User: A phenylalanine sits amid a hydrophobic patch, bordered by charged side chains, on a DUF3990 domain-containing protein from Clostridium. What does this site want from a 71-residue minibinder?

Target sequence: MMEEKISFIGHHGTLYVNSKKIKREGFEESKSGWLGKGIYFFEDDKELARMWANYKKGTYQSKIDVIECNISLEQEKILDIVDPKSVHSKMINEFRENFLKVTLKENKIIKTEDTTLDGKILDMICNRKGYSLVRNSTHTLTESDRKLGIKFSNLKNGIELCVKDKNIIDII

Starting binder: MKLSDKEKKKYLRVGVREVMEEKGSKNIEEEDVDISADIILQALKDGMGKNPEFRKFMMSQIEKAKKKVEQ

The predicted pose of the binder on its target:
Amino acid sequence: MMEEKISFIGHHGTLYVNSKKIKREGFEESKSGWLGKGIYFFEDDKELARMWANYKKGTYQSKIDVIECNISLEQEKILDIVDPKSVHSKMINEFRENFLKVTLKENKIIKTEDTTLDGKILDMICNRKGYSLVRNSTHTLTESDRKLGIKFSNLKNGIELCVKDKNIIDII
Amino acid sequence: MKLSDKEKKKYLRVGVREVMEEKGSKNIEEEDVDISADIILQALKDGMGKNPEFRKFMMSQIEKAKKKVEQ
């Protein structure tokens, strides 16, 4: 009996030279980011992927490309935290709060500027509980945001996919 | 003698369990305690642990838990 799979369309924005290598050899390199280590996609959003790739290239005179992929896996391997009230989101936030409370004793407050905690939590949980994909929403700065000098928005405009197992990625 | 990562984790698990109990958690899964301890241990190595005050504080908490266990 065939196991049920869930499919996503993912868009990966990158430099053209990287795109040529990926199309020839597949995805090989994971990057660390806000959802931990993995291969990052915008869910079904070519334009957001393009804008991000253009931002990342900066002033280099390199072309960018957007690779369209199908990402397919069993539902139980998806860590979906888009909905803050979901079982997955509650579990992640509970692990995070447990960490913070252990590091915060009643008698001492230690400030930190570390920004890597969330990614570490997600990577550890994905490794230990067998998740291959983290799915979450955020605001990715658009070209208009950047032209106006806007650095942040609470209004989510996209969903990101962080793939922990490259074998679930099929380049279309 | 310097504590190994395994020994540090042993005592971090004590602290994690205490936090879970203080929050009123009824069915504490040992795997969740283990995962929480590993997150803290990793943070000591290459995240918040780059802050000397954080590292000193966390090491003092590990030693406190060690003394408590050894009573």

Reply: That residue is the target's Phe99. All structures and binding effects here are computed predictions, not measurements. Each design is compared with its parent, the best design so far.

User: The binder's Ser36, in helix 2, grazes target Phe95 and Asn98. I'm curious whether Ser36 to Gln holds the target more firmly.

Reply: No, far less firmly by prediction, so the parent stays. The design has no reliable pose, leaving the cause unclear.

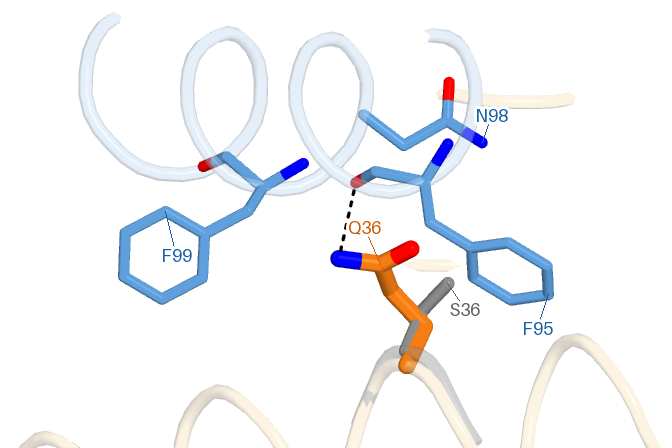
Ser36 to Gln, with the old side chain gray, the new one orange, and target Phe95, Asn98 and Phe99 blue. In every panel, a dashed line is a polar contact in that particular model; the discussion ignores those that don't recur across predictions.

User: Met48, in a binder loop, rests against target Phe99, Thr112 and Asp114. What happens to binding with Met48 to Leu?

Reply: It likely goes down, so Met48 stays. The modelled complex is too uncertain to say why.

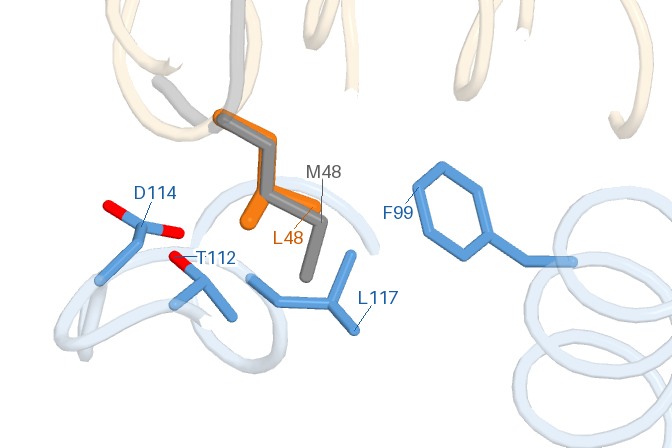
Met48 to Leu, with target Phe99, Thr112 and Asp114.

User: Ile39, in binder helix 2, meets target Phe99, Ile121 and Met124. Briefly: Ile39 to Leu and binding?

Reply: Essentially no predicted effect, and the parent stays. Leucine keeps Ile121 and Met124 but loses Phe99, while binder Lys23 leaves target Lys101. Either hydrophobic shape seems to serve.

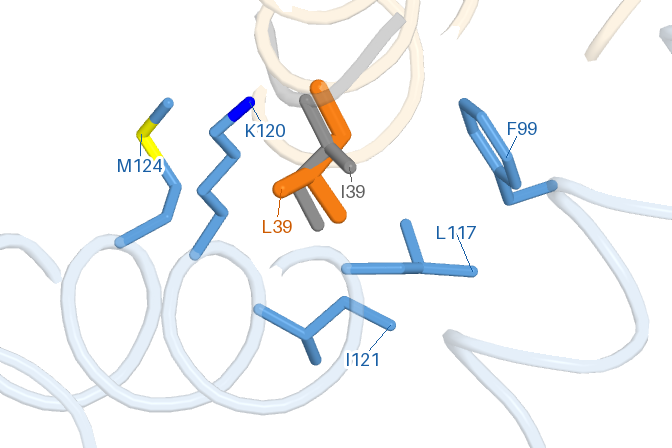
Ile39 to Leu, with target Phe99, Ile121 and Met124.

User: On that helix, Asp32 touches target Phe95 and forms a salt bridge with Lys129. Is Asp32 to Glu likely to strengthen binding?

Reply: No, it is predicted to weaken it greatly, and is dropped. No dependable pose emerges, but with the charge unchanged, the extra length may be the problem.

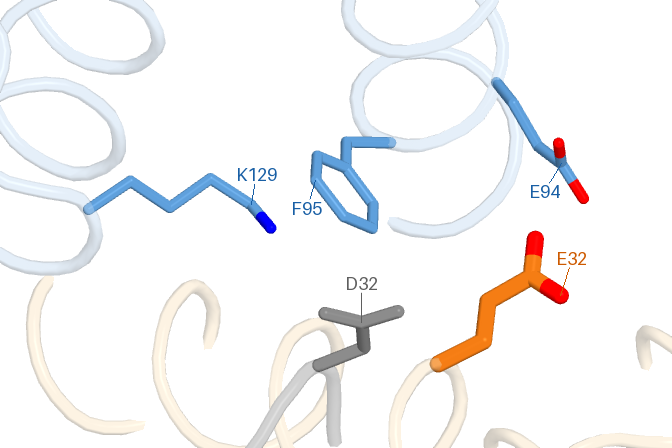
Asp32 to Glu, with target Glu94, Phe95 and Lys129.

User: Met20, in binder helix 1, lies against target Asn98. Assume Met20 to Gln is introduced. Is binding predicted to drop?

Reply: Yes, it is predicted to drop, so Met20 stays. The binder's placement is uncertain; a polar amide may pack less well than methionine.

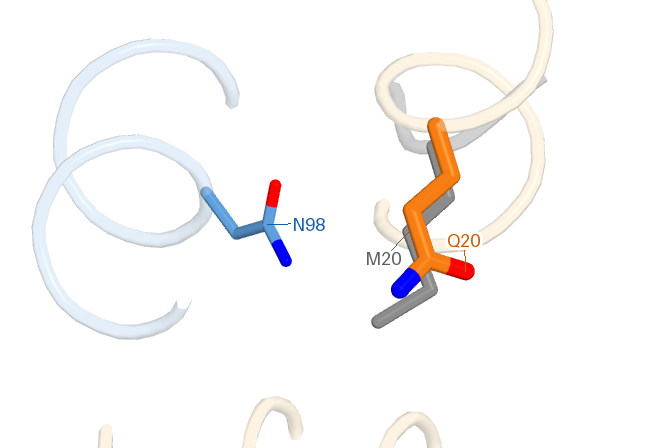
Met20 to Gln, with target Asn98.

User: Gly15, also in helix 1, hardly reaches target Val102, and binder Ser36 grazes Phe95 and Asn98. Can you tell me whether Gly15 to Ile with Ser36 to Gln improves or worsens binding?

Reply: The pair improves predicted binding and becomes the parent. Ile15 and binder Met58 now meet Val102, though binder Gln42 leaves target Lys120. Gln36 lies against Phe95 and Asn98 and hydrogen-bonds to the Phe95 backbone. Since Gln36 alone fares badly, Ile15 makes the difference, perhaps by steadying helix 1 and adding hydrophobic contact.

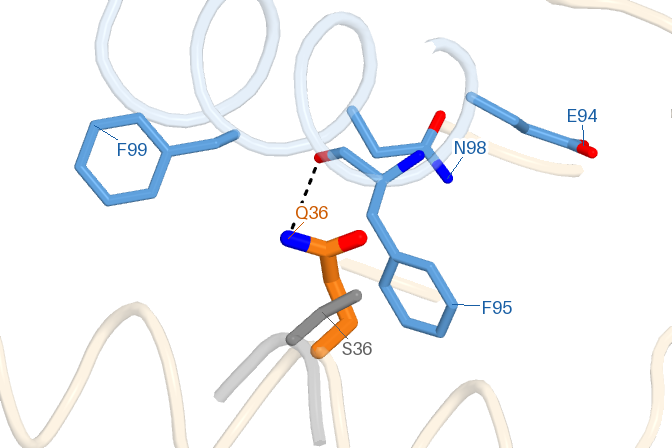
Ser36 to Gln, with target Glu94, Phe95, Asn98 and Phe99.

User: With Gln36 bonded to that backbone, I wonder whether Gln36 to Arg leaves the target bound more firmly.

Reply: No, much less firmly in the prediction, so Gln36 stays. There is no trustworthy pose; arginine may be too long for the space.

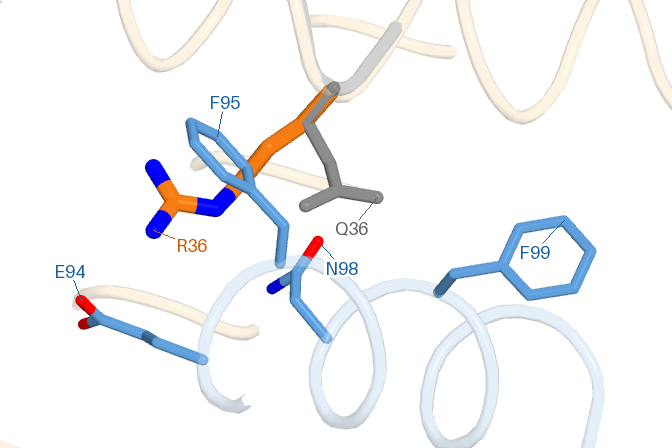
Gln36 to Arg, with target Phe95, Asn98 and Phe99.

User: Lys23, in binder helix 1, hydrogen-bonds to target Asn98 and touches Lys101. What happens to binding with Lys23 to Arg?

Reply: It is expected to go up, and this becomes the parent. Arg23 keeps the Asn98 bond, trades Lys101 for target Glu97, and forms a salt bridge with target Glu94. Its broad charged tip probably reaches several partners at once.

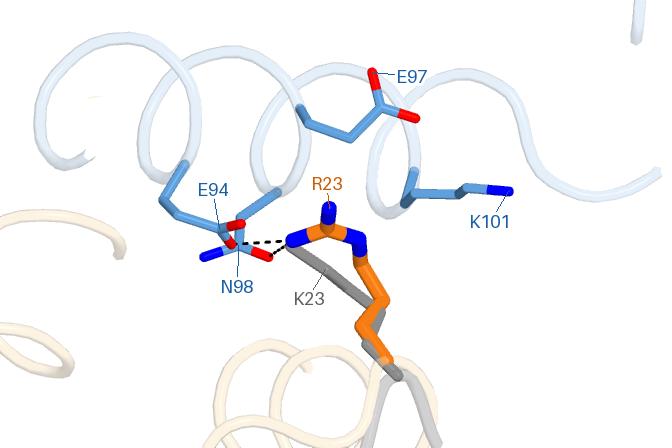
Lys23 to Arg, with target Glu94, Glu97, Asn98 and Lys101.

User: Binder Gln36 sits against target Phe95 and Asn98, and Phe54, in binder helix 3, against Thr103 and Ile110. Briefly: Gln36 to Trp plus Phe54 to Thr, and binding?

Reply: They severely impair predicted binding and are dropped. No clear pose results. Crowding by tryptophan or lost aromatic packing could each be responsible.

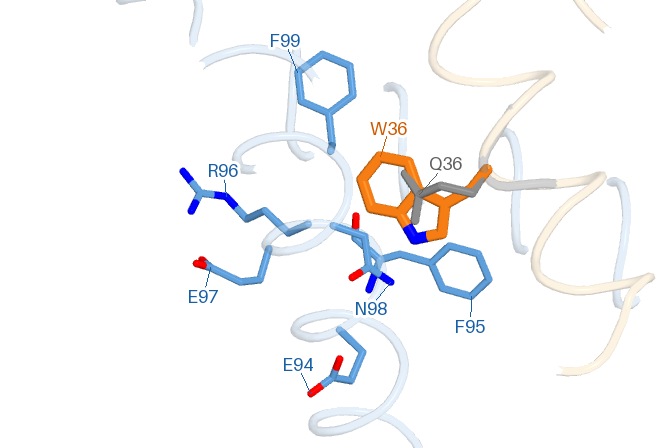
Gln36 to Trp, laid onto the earlier design's pose, with target Phe95, Asn98 and Phe99.

User: Val19, in binder helix 1, contacts target Lys101 and Val102, while Asp34, in helix 2, pairs with target Arg128. Is Val19 to Gln with Asp34 to Trp likely to strengthen binding?

Reply: No, predicted binding is far weaker, and the parent stays. The pose is unresolved. The pair removes both a hydrophobic side chain and a charge partner, and either may matter.

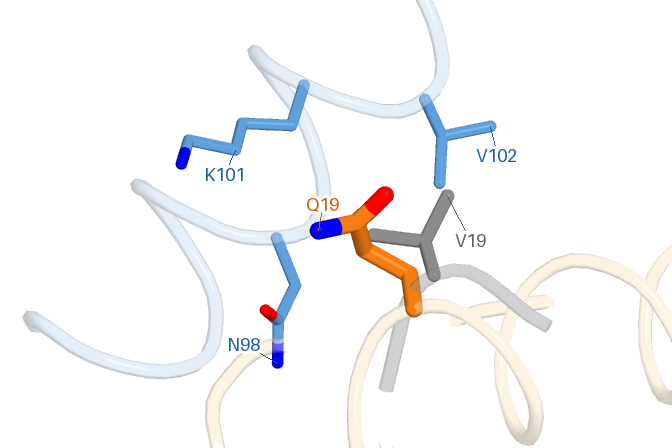
Val19 to Gln, with target Asn98, Lys101 and Val102.

User: Phe57, in binder helix 3, leans on target Thr103 and Lys105. Assuming Phe57 to Ala, is binding predicted to drop?

Reply: No, it is predicted to rise, giving a new parent. Ala57 only brushes target Thr103 and Ile110, but binder Glu18 gains a salt bridge to Lys105, and binder Arg23 and Glu53 meet Lys101 and Ile110, respectively. Removing the ring may let the helices settle better.

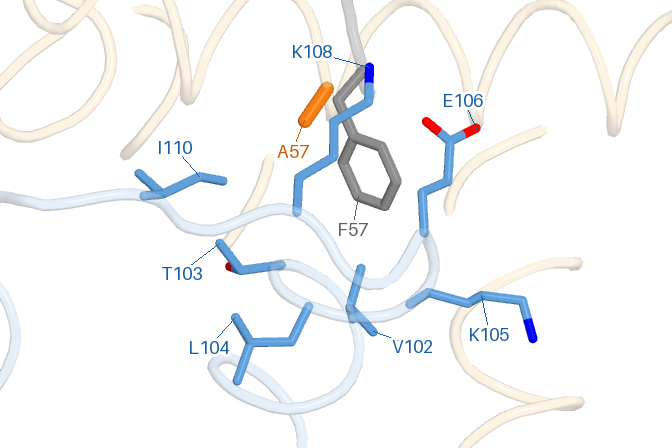
Phe57 to Ala, with target Thr103, Lys105 and Ile110.

User: Binder Met48 still touches target Phe99, Thr112 and Asp114. Does Met48 to Leu improve or worsen binding in this parent?

Reply: Neither; the prediction looks neutral, and Met48 stays. Leucine keeps the same partners, so its earlier penalty apparently depends on the rest of the binder.

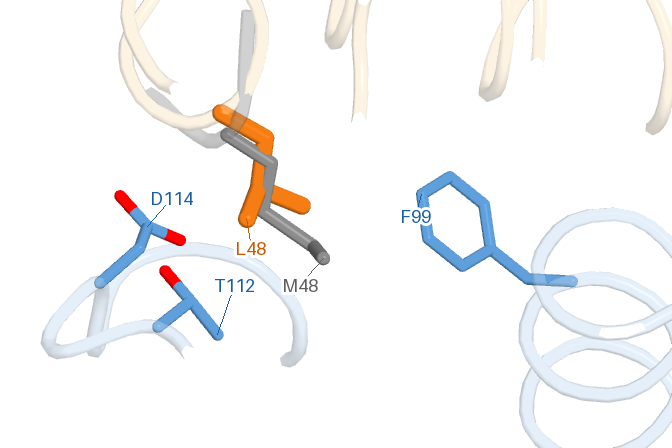
Met48 to Leu, with target Phe99, Thr112 and Asp114.

User: Binder Ile39 now contacts target Phe95, Phe99, Ile121 and Met124, while binder Ala57 brushes Thr103 and Ile110. I'm curious whether Ile39 to Leu with Ala57 to Ser holds the target more firmly.

Reply: Yes, more firmly as modelled, and both carry forward. Leu39 keeps only Ile121 and Met124, while Ser57 hydrogen-bonds to the Thr103 backbone. Binder Glu31 pairs with target Lys129 and binder Lys64 meets target Glu106, though binder Glu22 loses its bridge to Lys105. Leucine's earlier neutrality points toward the serine hydroxyl, but that comes from another parent, so the credit is uncertain.

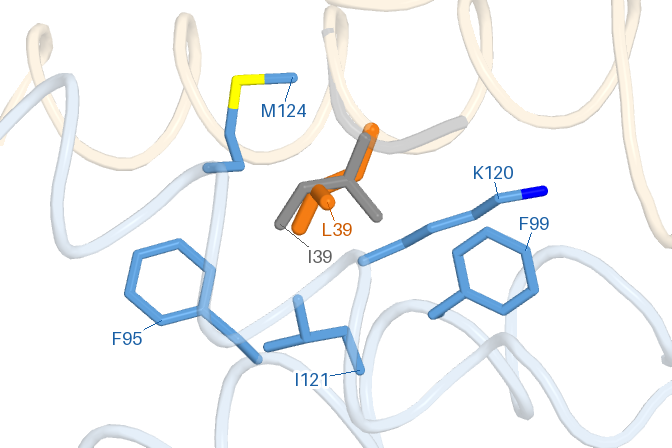
Ile39 to Leu, with target Phe95, Phe99, Ile121 and Met124.

User: Glu31, in binder helix 2, has that bridge to Lys129, and binder Phe54 rests on target Phe99 and Thr103. What happens with Glu31 to Asp plus Phe54 to Val?

Reply: Predicted binding falls sharply, and neither is kept. Asp31 switches to target Arg128, and Val54 touches Thr103 and Ile110 but not Phe99. Binder Leu39 trades Met124 for Phe99, and the binder's loop gains backbone hydrogen bonds to target Lys120 and Asp114. Losing the ring against Phe99 may be costly, though the shorter acid could also contribute.

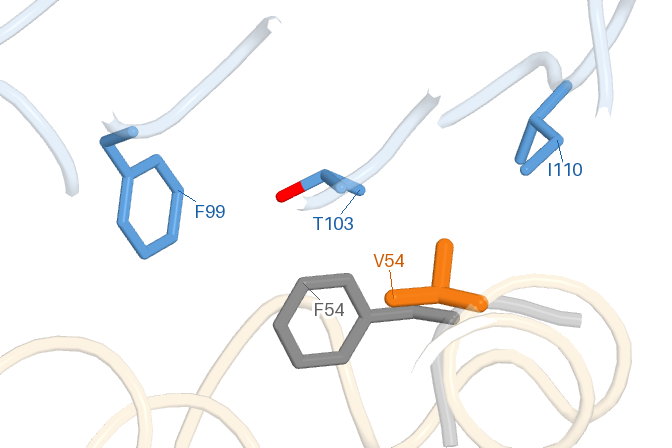
Phe54 to Val, with target Phe99, Thr103 and Ile110.

User: Binder Arg23 engages target Glu94, Glu97, Asn98 and Lys101, and Ile35, in binder helix 2, touches target Phe95, Arg128 and Lys129. Briefly: Arg23 to Met plus Ile35 to Tyr, and binding?

Reply: They greatly impair computed binding, so the parent stays. Without a credible pose, lost charge pairing and crowding by tyrosine are only possibilities.

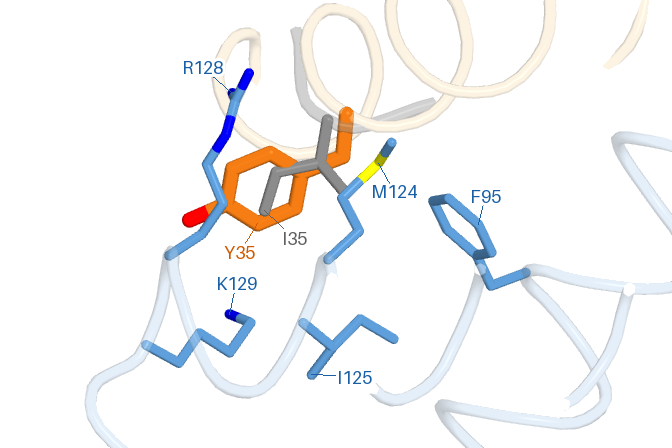
Ile35 to Tyr, with target Phe95, Arg128 and Lys129.

User: Given those same Arg23 contacts, is Arg23 to Asn likely to strengthen binding?

Reply: No, it is expected to weaken it, and Arg23 stays. Asn23 hydrogen-bonds to target Asn98 and Lys101 but misses Glu94 and Glu97, and binder Lys64 loses its packing against Glu106. Hydrogen bonds apparently cannot replace arginine's reach and charge.

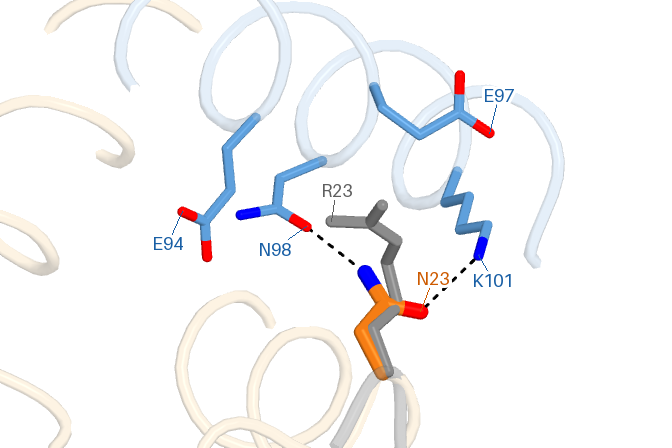
Arg23 to Asn, with target Glu94, Glu97, Asn98 and Lys101.

User: Asp38, in binder helix 2, touches target Met124 and pairs with Arg128, as binder Arg23 does with Glu94. Assume Arg23 to Met and Asp38 to Asn together. Is binding predicted to drop?

Reply: Yes, it is predicted to drop steeply, and both are discarded. Met23 lies against target Glu97, Asn98 and Lys101, and Asn38 keeps Met124. Binder Gln36 and Leu39 gain contact with Phe99, though Leu39 leaves Met124. Both salt bridges vanish, which probably explains the fall, but their shares are unknown.

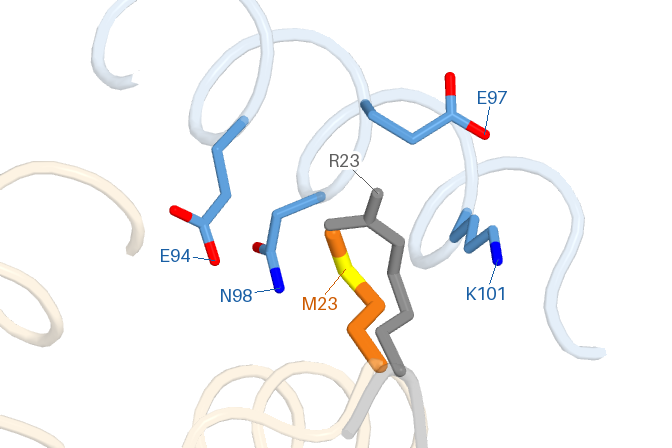
Arg23 to Met, with target Glu94, Glu97, Asn98 and Lys101.

User: With binder Asp38 still against Met124 and Arg128, can you tell me whether Asp38 to Tyr improves or worsens binding?

Reply: It greatly worsens predicted binding, so Asp38 stays. Tyrosine touches both residues but forms no salt bridge. Binder Leu39 gains target Phe99 and Lys120, while binder Gln42 loses Lys120. Packing seems a poor replacement for negative charge beside Arg128.

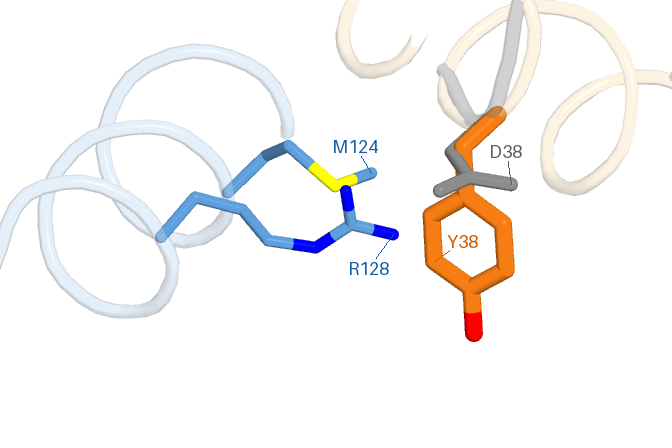
Asp38 to Tyr, with target Met124 and Arg128.

User: Which design comes out best overall?

Reply: The one carrying Gly15 to Ile, Lys23 to Arg, Ser36 to Gln, Ile39 to Leu and Phe57 to Ser. It is predicted to bind far better than the start, with a confidently modelled interface.

Final binder: MKLSDKEKKKYLRVIVREVMEERGSKNIEEEDVDIQADLILQALKDGMGKNPEFRKSMMSQIEKAKKKVEQ

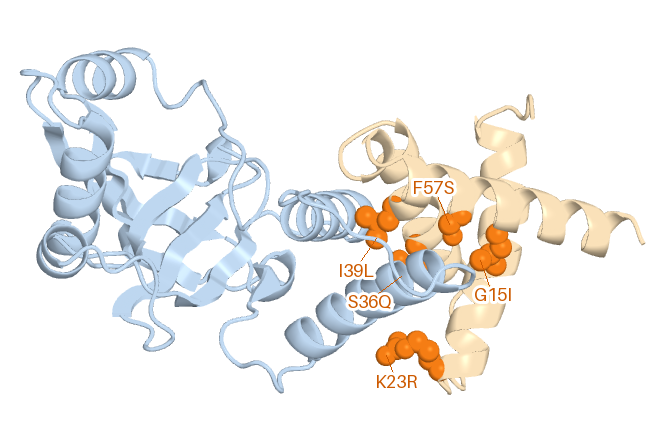
The whole final complex, with the target pale blue, the binder pale orange, and side chains that differ from the start as orange spheres.

User: So what does this target want from a binder?

Reply: The predictions favor a hydrophobic center. Binder Ile40, Ala43, Met48 and Phe54 surround target Phe99, Ile35 covers target Phe95, Leu39 meets target Ile121 and Met124, and Ile15 and Val19 cover target Val102.

Around it, they favor complementary charges: binder Glu31, Asp32, Asp34 and Asp38 facing target Arg128 and Lys129, and a long, positive Arg23 reaching target Glu94. Binder Gln36, when accompanied by Ile15, and a small Ser57 supply hydrogen bonds to the target's backbone.

On the binder, they disfavor phenylalanine at 57, arginine at 36, glutamine at 20, a longer acid at 32, and losing the charge at 23 or 38. Shrinking Phe54, making Val19 polar or placing aromatics at 34 or 35 also looks risky, though that evidence comes only from paired substitutions.